The target was a bacterial transcriptional repressor, and the binder was a helical minibinder of 68 residues.

Target sequence: MKGRKGLLEILREKGYRLTPQRMIVVEAIEASDDHISAEEICDKARAKYPYINMSTVYRTLELLVEQGLVTETDLGGGRSLYHPTMKAQHHHLVCRKCAKVKDIDASVFQRLKDELRSQYGFDADLEHIGIFGTCEDCHD

Starting binder sequence: SDVMDFVREIMDDYPGDPEAQRTLRALLARLRRLKAQGYSPEQMERIDRVAFQEALKALRRARRRARQ

The predicted pose of the binder on its target:
């Protein structure tokens, strides 16, 4: 969705002050086409400004998550992956053993959504579904 | 350290939340003990990553309490 407002523009409209370091972090997040860890964001940001530290990355991520602009997937063990909420489909499979994430087509959940509406009268919001399990490489 | 500064910043944001203060003070004390034990750089990176996530969880709980 290249015609949509960038994250920096949205944050400015909301009245947030954007330090140069925060802007670099936000740009690193926007440049990702896939799920990305805080460490990877920090590595990308440090290519532009080597003194960026993890607290700047986490503060920026928390702001974006709170504002609904970035979605966090908690992998356990102190690890999380992040992606812009409106940039990709929000459904994914997460392997608890190797932490690999596989995006799945929203149509996979269409039947579930239809059944929830028809059987329970519930109009489900399926924008942020992650299913945790074990991938084929990690099966015993 | 960077993670300890992050924790202190959260504590400053929620001075009237005794659960946040208690939890984050305990995290700071634990971090001081761990950093004194001479872990390898790789082990310290993992320790810091876990501590950032603990601090984030405490922040989210404090934010929820503030909205009640």
């Amino acid at each position: 969705m290249k015609g949509r407002k960038g994250l920096l523009e949205i944050l400015r409209e909301k009245g947030y002050r954007l330090t140069p370091q925060r802007m670099i972090v936000v740009e690193a997040i926007e440049a990702s086409d896939d799920h990305i860890s805080a460490e990877e964001i920090c590595d990308k940001a440090r290519a532009k400004y080597p003194y960026i530290n993890m607290s700047t990355v986490y503060r920026t991520l928390e702001l974006l998550v709170e504002q609904g602009l970035v979605t966090e997937t908690d992998l356990g063990g102190g690890r999380s992956l992040y992606h812009p909420t409106m940039k990709a489909q929000h459904h994914h499979l997460v392997c608890r053993k190797c932490a690999k994430v596989k995006d799945i087509d929203a149509s996979v959940f269409q039947r579930l959504k239809d059944e929830l509406r028809s059987q329970y009268g519930f109009d489900a919001d399926l924008e942020h579904i992650g299913i945790f399990g074990t991938c084929e490489d990690c099966h015993d | 350290s960077d993670v300890m500064d992050f924790v202190r910043e959260i504590m400053d944001d929620y001075p009237g939340d005794p659960e946040a203060q208690r939890t984050l003070r305990a995290l700071l004390a634990r971090l001081r003990r761990l950093k004194a034990q001479g872990y390898s750089p790789e082990q310290m990176e993992r320790i810091d990553r876990v501590a950032f996530q603990e601090a984030l969880k405490a922040l989210r709980r404090a934010r929820r309490r503030a909205r009640q």

The site on the target centred on a helical surface bearing Met54, Ser55, Tyr58, Arg59, Glu62, Val65 and Glu66. It also included helical Glu39, strand residues Glu72, Asp74, Ser80 and Tyr82, and loop residues Asn53, Gly77 and Gly78. All structures, and the effect of every change on binding, were predicted computationally rather than measured. Each variant was made from and compared with the best design up to that point, termed the parent sequence.

## Variant 1: R60K

Predicted binding worsened with R60K. In helix 3 of the binder, Arg60 had formed salt bridges with target Glu62 and Glu72. Lysine kept the charge, but its small amino group may have spanned these carboxylates less well than arginine's broad guanidinium. The variant could not be placed reliably on the target.

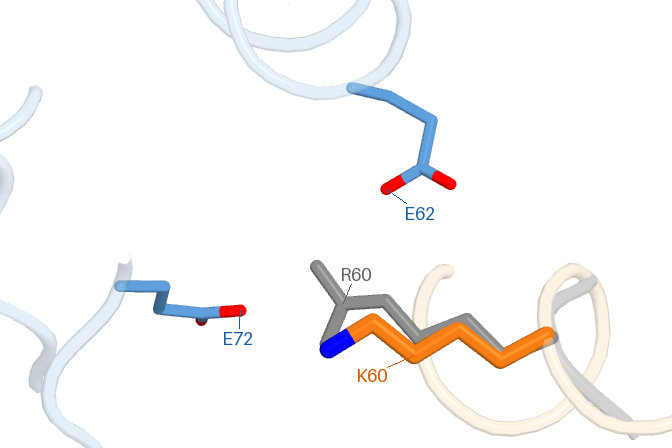
R60K overlaid on the parent's pose, with the old side chain in gray, the new one in orange and target Glu62 and Glu72 in blue. These views use one predicted model apiece and draw its polar contacts as dashes; the text follows the consensus of the predictions, so the two can differ.

## Variant 2: D2E

The binder with D2E was predicted to underperform the parent sequence. Asp2, in binder helix 1, had rested against target Asn53 and Ser55, hydrogen bonding to Ser55 and to the backbone of Met54 and Ser55. The new pose was uncertain, but glutamate's extra methylene plausibly pushed the carboxylate out of register.

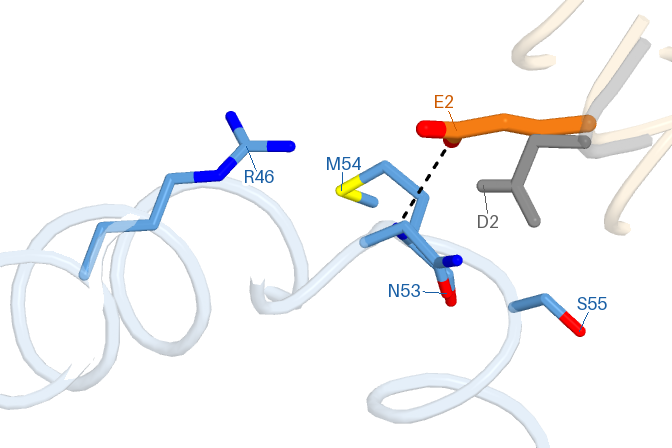
D2E with target Asn53, Met54 and Ser55.

## Variant 3: R60T

With R60T, computed binding came out far weaker than for the parent sequence. Threonine, short and neutral, presumably could not replace the salt bridges from binder Arg60 to target Glu62 and Glu72. No dependable complex emerged.

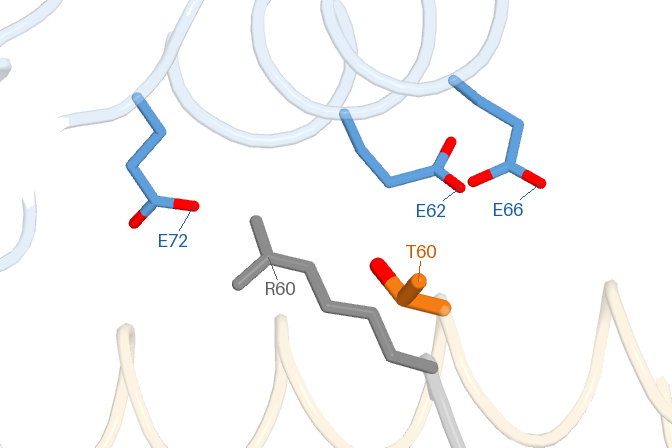
R60T with target Glu62, Glu66 and Glu72.

## Variant 4: D2Q

Modelled binding declined with D2Q. The binder's placement was unresolved, but glutamine shares glutamate's length and lacks its charge, so it probably fitted target Met54 and Ser55 less well than the compact aspartate.

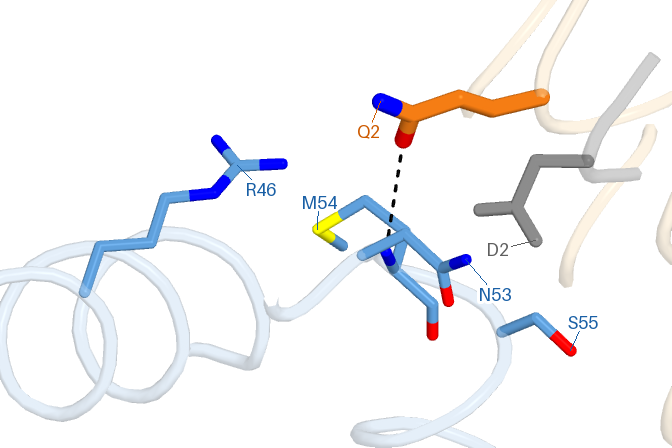
D2Q with target Asn53, Met54 and Ser55.

## Variant 5: R49Q

The R49Q binder fell short of the parent sequence in the prediction. Arg49, in binder helix 3, had lain against target Gly78 and Arg79. Glutamine may have given up that packing without a compensating interaction, although its contacts could not be established.

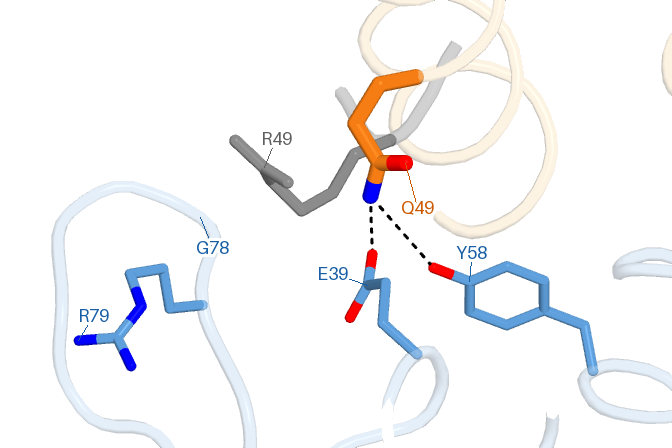
R49Q with target Glu39, Gly78 and Arg79.

## Variant 6: L59P

With L59P, predicted binding was much weaker than for the parent sequence. Binder Leu59 had packed against target Glu62, and the variant had no reliable pose. Proline lacks a backbone amide hydrogen and likely distorted helix 3 beside binder Arg60.

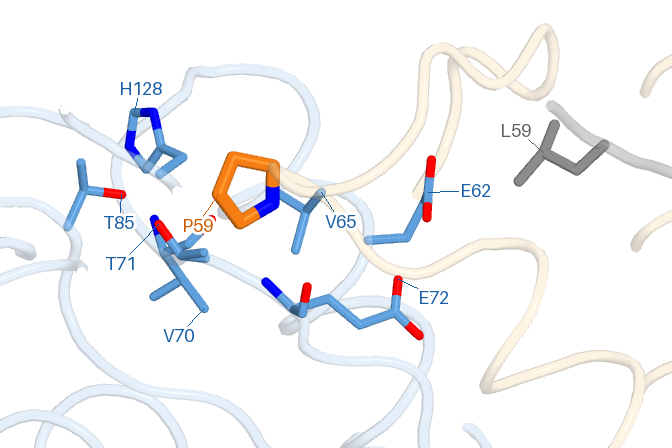
L59P overlaid on the parent's pose, with target residues including Glu62, Val65 and Glu72.

## Variant 7: R60H

Computed binding worsened sharply with R60H. Histidine is shorter than arginine and mostly uncharged, which probably made it a poor partner for target Glu62 and Glu72. The complex was too uncertain to show new contacts.

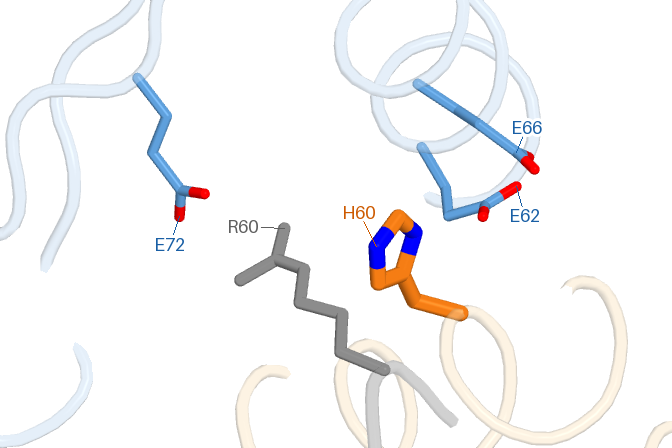
R60H with target Glu62, Glu66 and Glu72.

## Variant 8: R63K

The binder with R63K roughly matched the parent sequence in predicted binding. In binder helix 3, lysine retained Arg63's salt bridges to target Glu62 and Glu66 but not its packing, suggesting that charge mattered most here. Elsewhere, target Ser55 gained a hydrogen bond with binder Glu9 while losing its backbone bond to binder Asp2 and its contact with binder Phe52. The change was not kept.

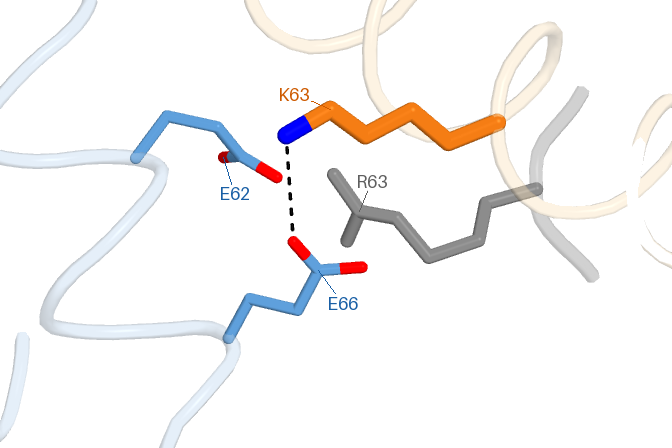
R63K with target Glu62 and Glu66.

## Variant 9: E9D

With E9D, modelled binding came out far stronger than for the parent sequence. Glu9, in binder helix 1, had packed against target Arg59 and formed a salt bridge with it, whereas Asp9 kept only the bridge. A shorter, less flexible side chain may have held the charge pair more steadily, but the contacts alone did not explain so large a gain. E9D was carried forward.

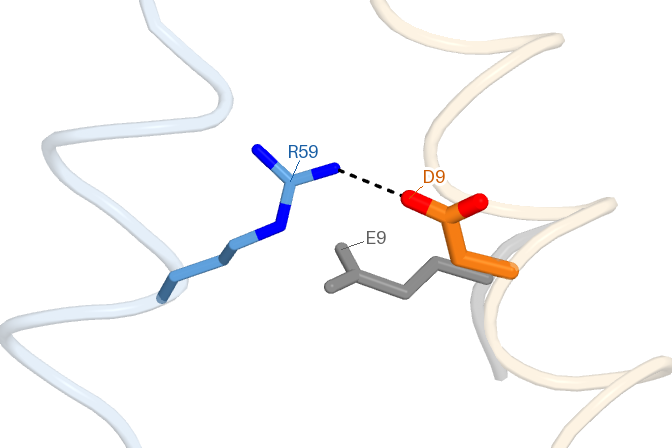
E9D with target Arg59.

## Variant 10: R49N

Predicted binding improved with R49N. In the new parent, binder Arg49 had formed a salt bridge with target Glu39 besides touching Gly78 and Arg79. Asn49 instead packed against Glu39 and hydrogen bonded to it. Its short amide perhaps suited this spacing better than glutamine's, although R49Q had been tested in a different parent. R49N was retained.

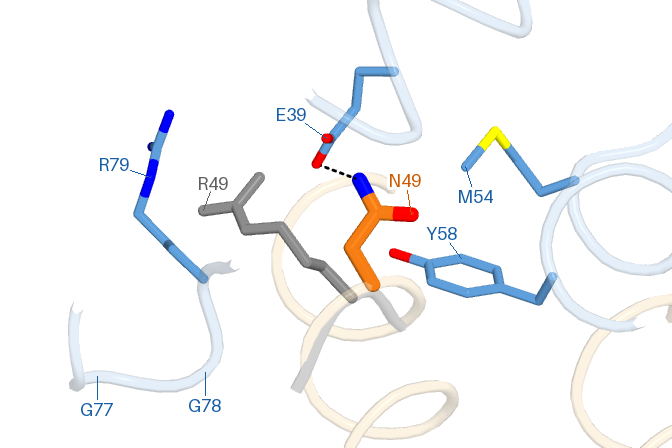
R49N with target Glu39, Gly78 and Arg79.

## Variant 11: F6Q

The F6Q binder was predicted to fall far below the parent sequence. Phe6, in binder helix 1, had covered target Ser55, Tyr58 and Arg59. A flexible polar side chain probably could not replace the ring's broad packing surface, and no trustworthy pose was obtained.

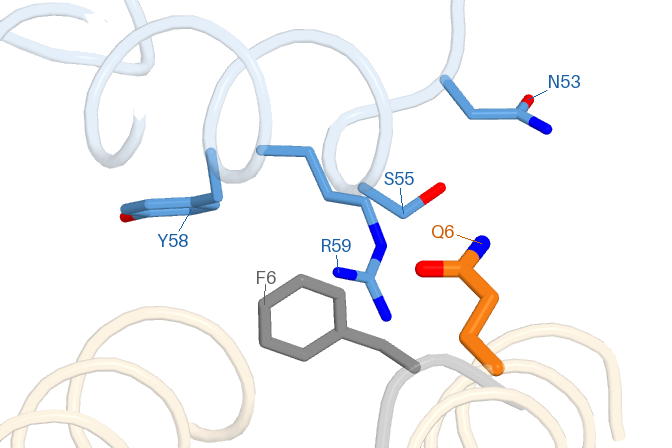
F6Q overlaid on the parent's pose, with target Ser55, Tyr58 and Arg59.

## Variant 12: E45K

With E45K, computed binding was stronger than for the parent sequence. Glu45, in binder helix 3, had made no consistent contact, and Lys45 only grazed target Glu39. The gain may therefore have reflected longer-range electrostatics, with attraction replacing repulsion near that carboxylate. E45K joined the parent sequence.

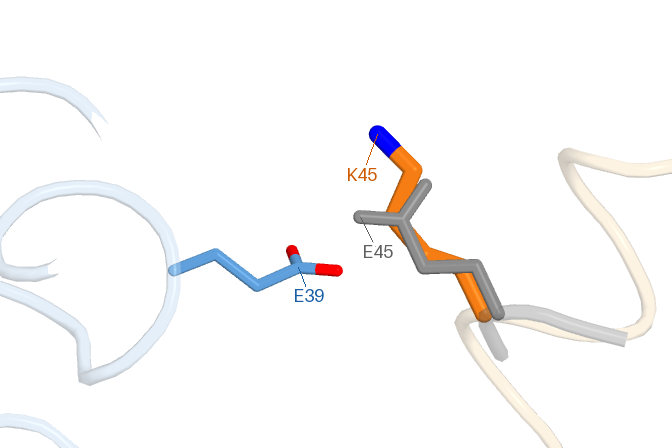
E45K with target Glu39.

## Variant 13: R67P

Modelled binding held about level with R67P. Binder Arg67 had only brushed target Glu66 in this parent, and proline made no lasting contact, while binder Val50 came to rest against target Gly78. Proline was probably tolerated because, at the very end of helix 3, it had little structure to disrupt. The change was not adopted.

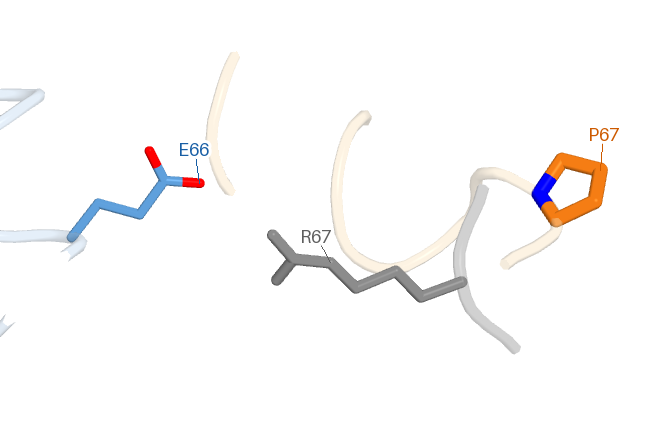
R67P with target Glu66.

## Variant 14: R60A

The binder with R60A greatly underperformed the parent sequence in the prediction. Alanine removed the group that had bridged target Glu62 and Glu72, and the pose became uncertain. The accumulated improvements apparently could not compensate.

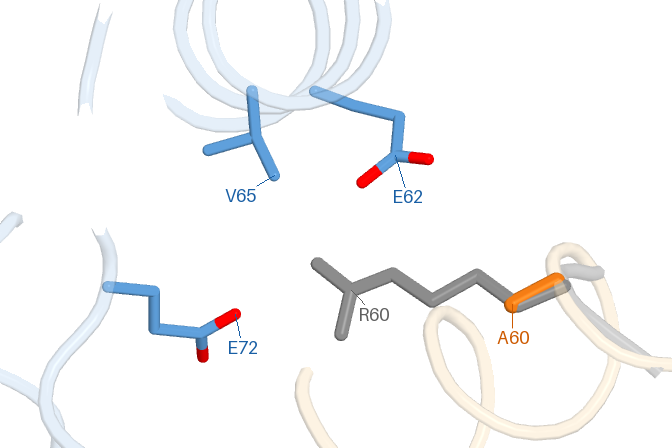
R60A overlaid on the parent's pose, with target Glu62, Val65 and Glu72.

## Variant 15: R63E

With R63E, predicted binding came out far weaker than for the parent sequence. Binder Arg63 had paired with target Glu62 and Glu66, which a glutamate would be expected to repel. No well-defined complex was found.

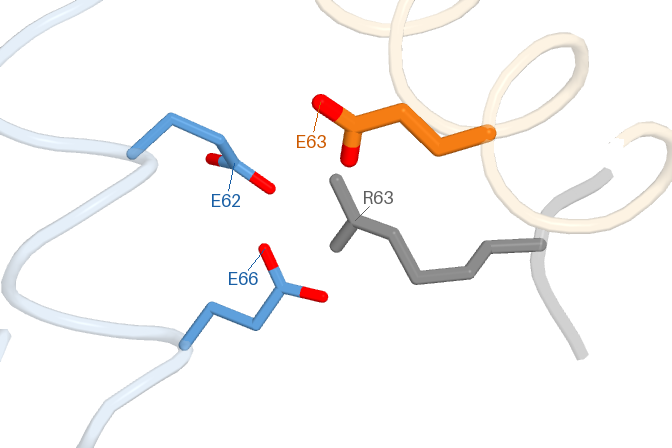
R63E with target Glu62 and Glu66.

## Variant 16: R60Q

Computed binding dropped steeply with R60Q. Glutamine can donate hydrogen bonds, but it presumably lacked the charge and reach to engage target Glu62 and Glu72 as binder Arg60 had. Its own contacts remained undetermined.

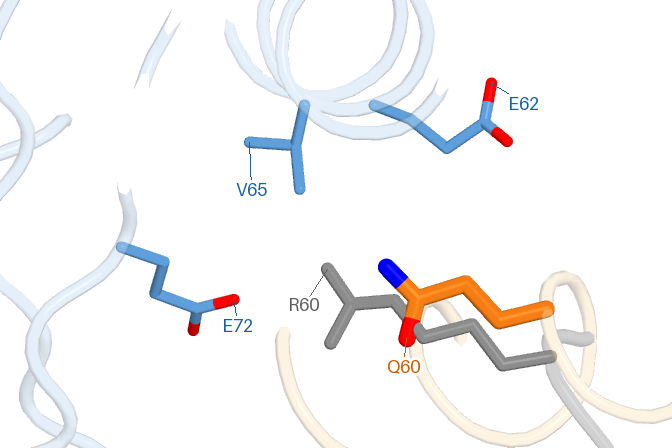
R60Q with target Glu62, Val65 and Glu72.

## Variant 17: D2S

The D2S binder was predicted to trail the parent sequence by a wide margin. Binder Asp2 had hydrogen bonded to target Asn53 and Ser55 and to the backbone of Met54 and Ser55. Serine's neutral hydroxyl probably could not sustain this network, and the binder had no settled placement.

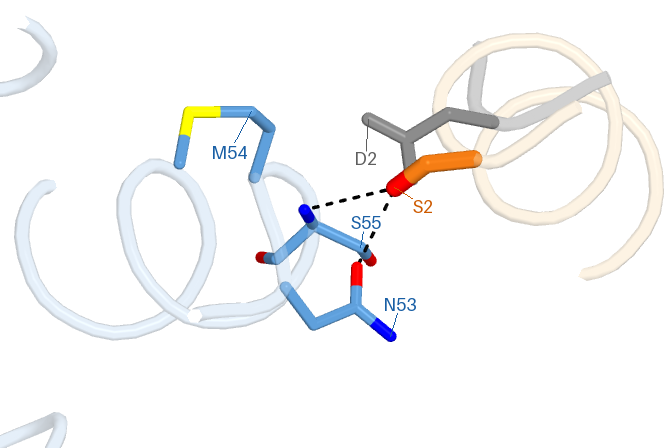
D2S with target Asn53, Met54 and Ser55.

## Variant 18: R63T

With R63T, modelled binding was much weaker than for the parent sequence. Threonine could not form salt bridges with target Glu62 and Glu66, and the pose was unreliable. Together with the lysine and glutamate results, this suggested that binder position 63 needed a long, positive side chain.

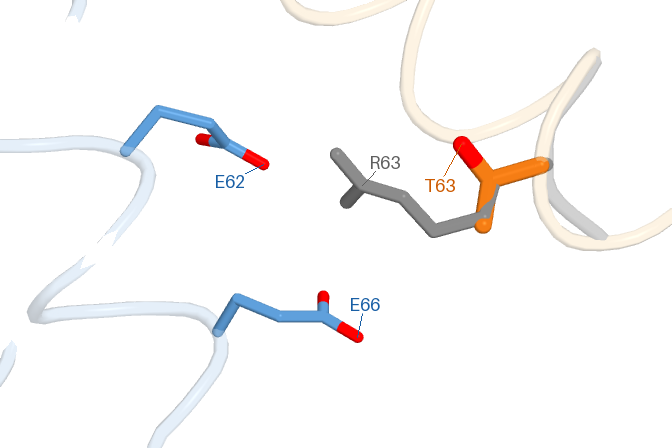
R63T overlaid on the parent's pose, with target Glu62 and Glu66.

## Variant 19: F52W

Predicted binding worsened greatly with F52W. Phe52, in binder helix 3, had nestled against target Met54, Ser55 and Tyr58. The larger indole may have been too bulky for that space, although no dependable structure was available to confirm a clash.

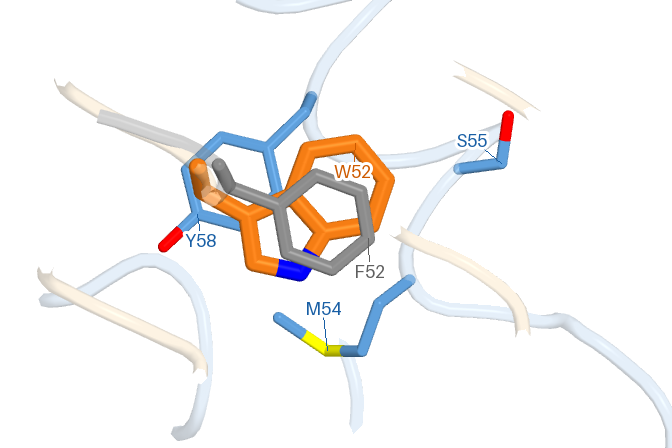
F52W with target Met54, Ser55 and Tyr58.

## Final design and preferences of the site

The best design was variant 12, which combined E9D, E45K and R49N. It had a confidently modelled interface and was predicted to bind far better than the starting sequence.

Final binder sequence: SDVMDFVRDIMDDYPGDPEAQRTLRALLARLRRLKAQGYSPEQMKRIDNVAFQEALKALRRARRRARQ

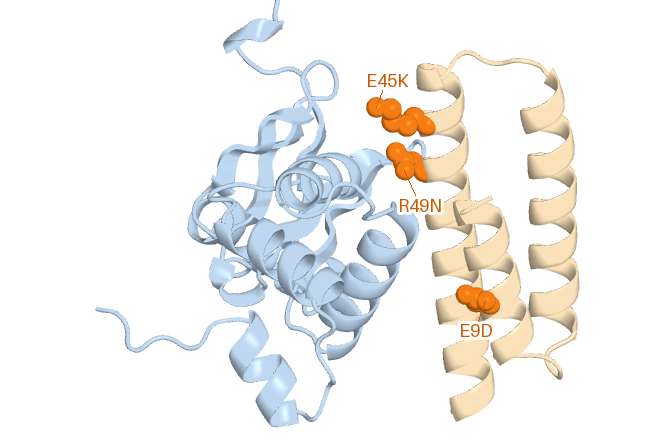
The final complex, with the target in pale blue, the binder in pale orange and the side chains changed by E9D, E45K and R49N as orange spheres.

In binder helix 1, the predictions favored short acidic side chains: Asp2 to hydrogen bond with target Asn53 through Ser55, and Asp9 to pair with target Arg59. They also favored binder Phe6 and Phe52 for packing around target Ser55 and Tyr58. Along helix 3, they preferred arginine at position 60 over every replacement tried, bridging target Glu62 and Glu72, whereas arginine or lysine at position 63 served target Glu62 and Glu66. Near target Glu39, binder Asn49 and Lys45 were preferred. Binder Gln53 and Leu56 also contacted the target but were not varied.

The predictions argued against lengthening or neutralizing binder Asp2, making Phe6 polar, enlarging Phe52, and removing the positive charge at position 60 or 63. They also disfavored proline at position 59, within the contacting stretch of helix 3, while tolerating it at the helix's end.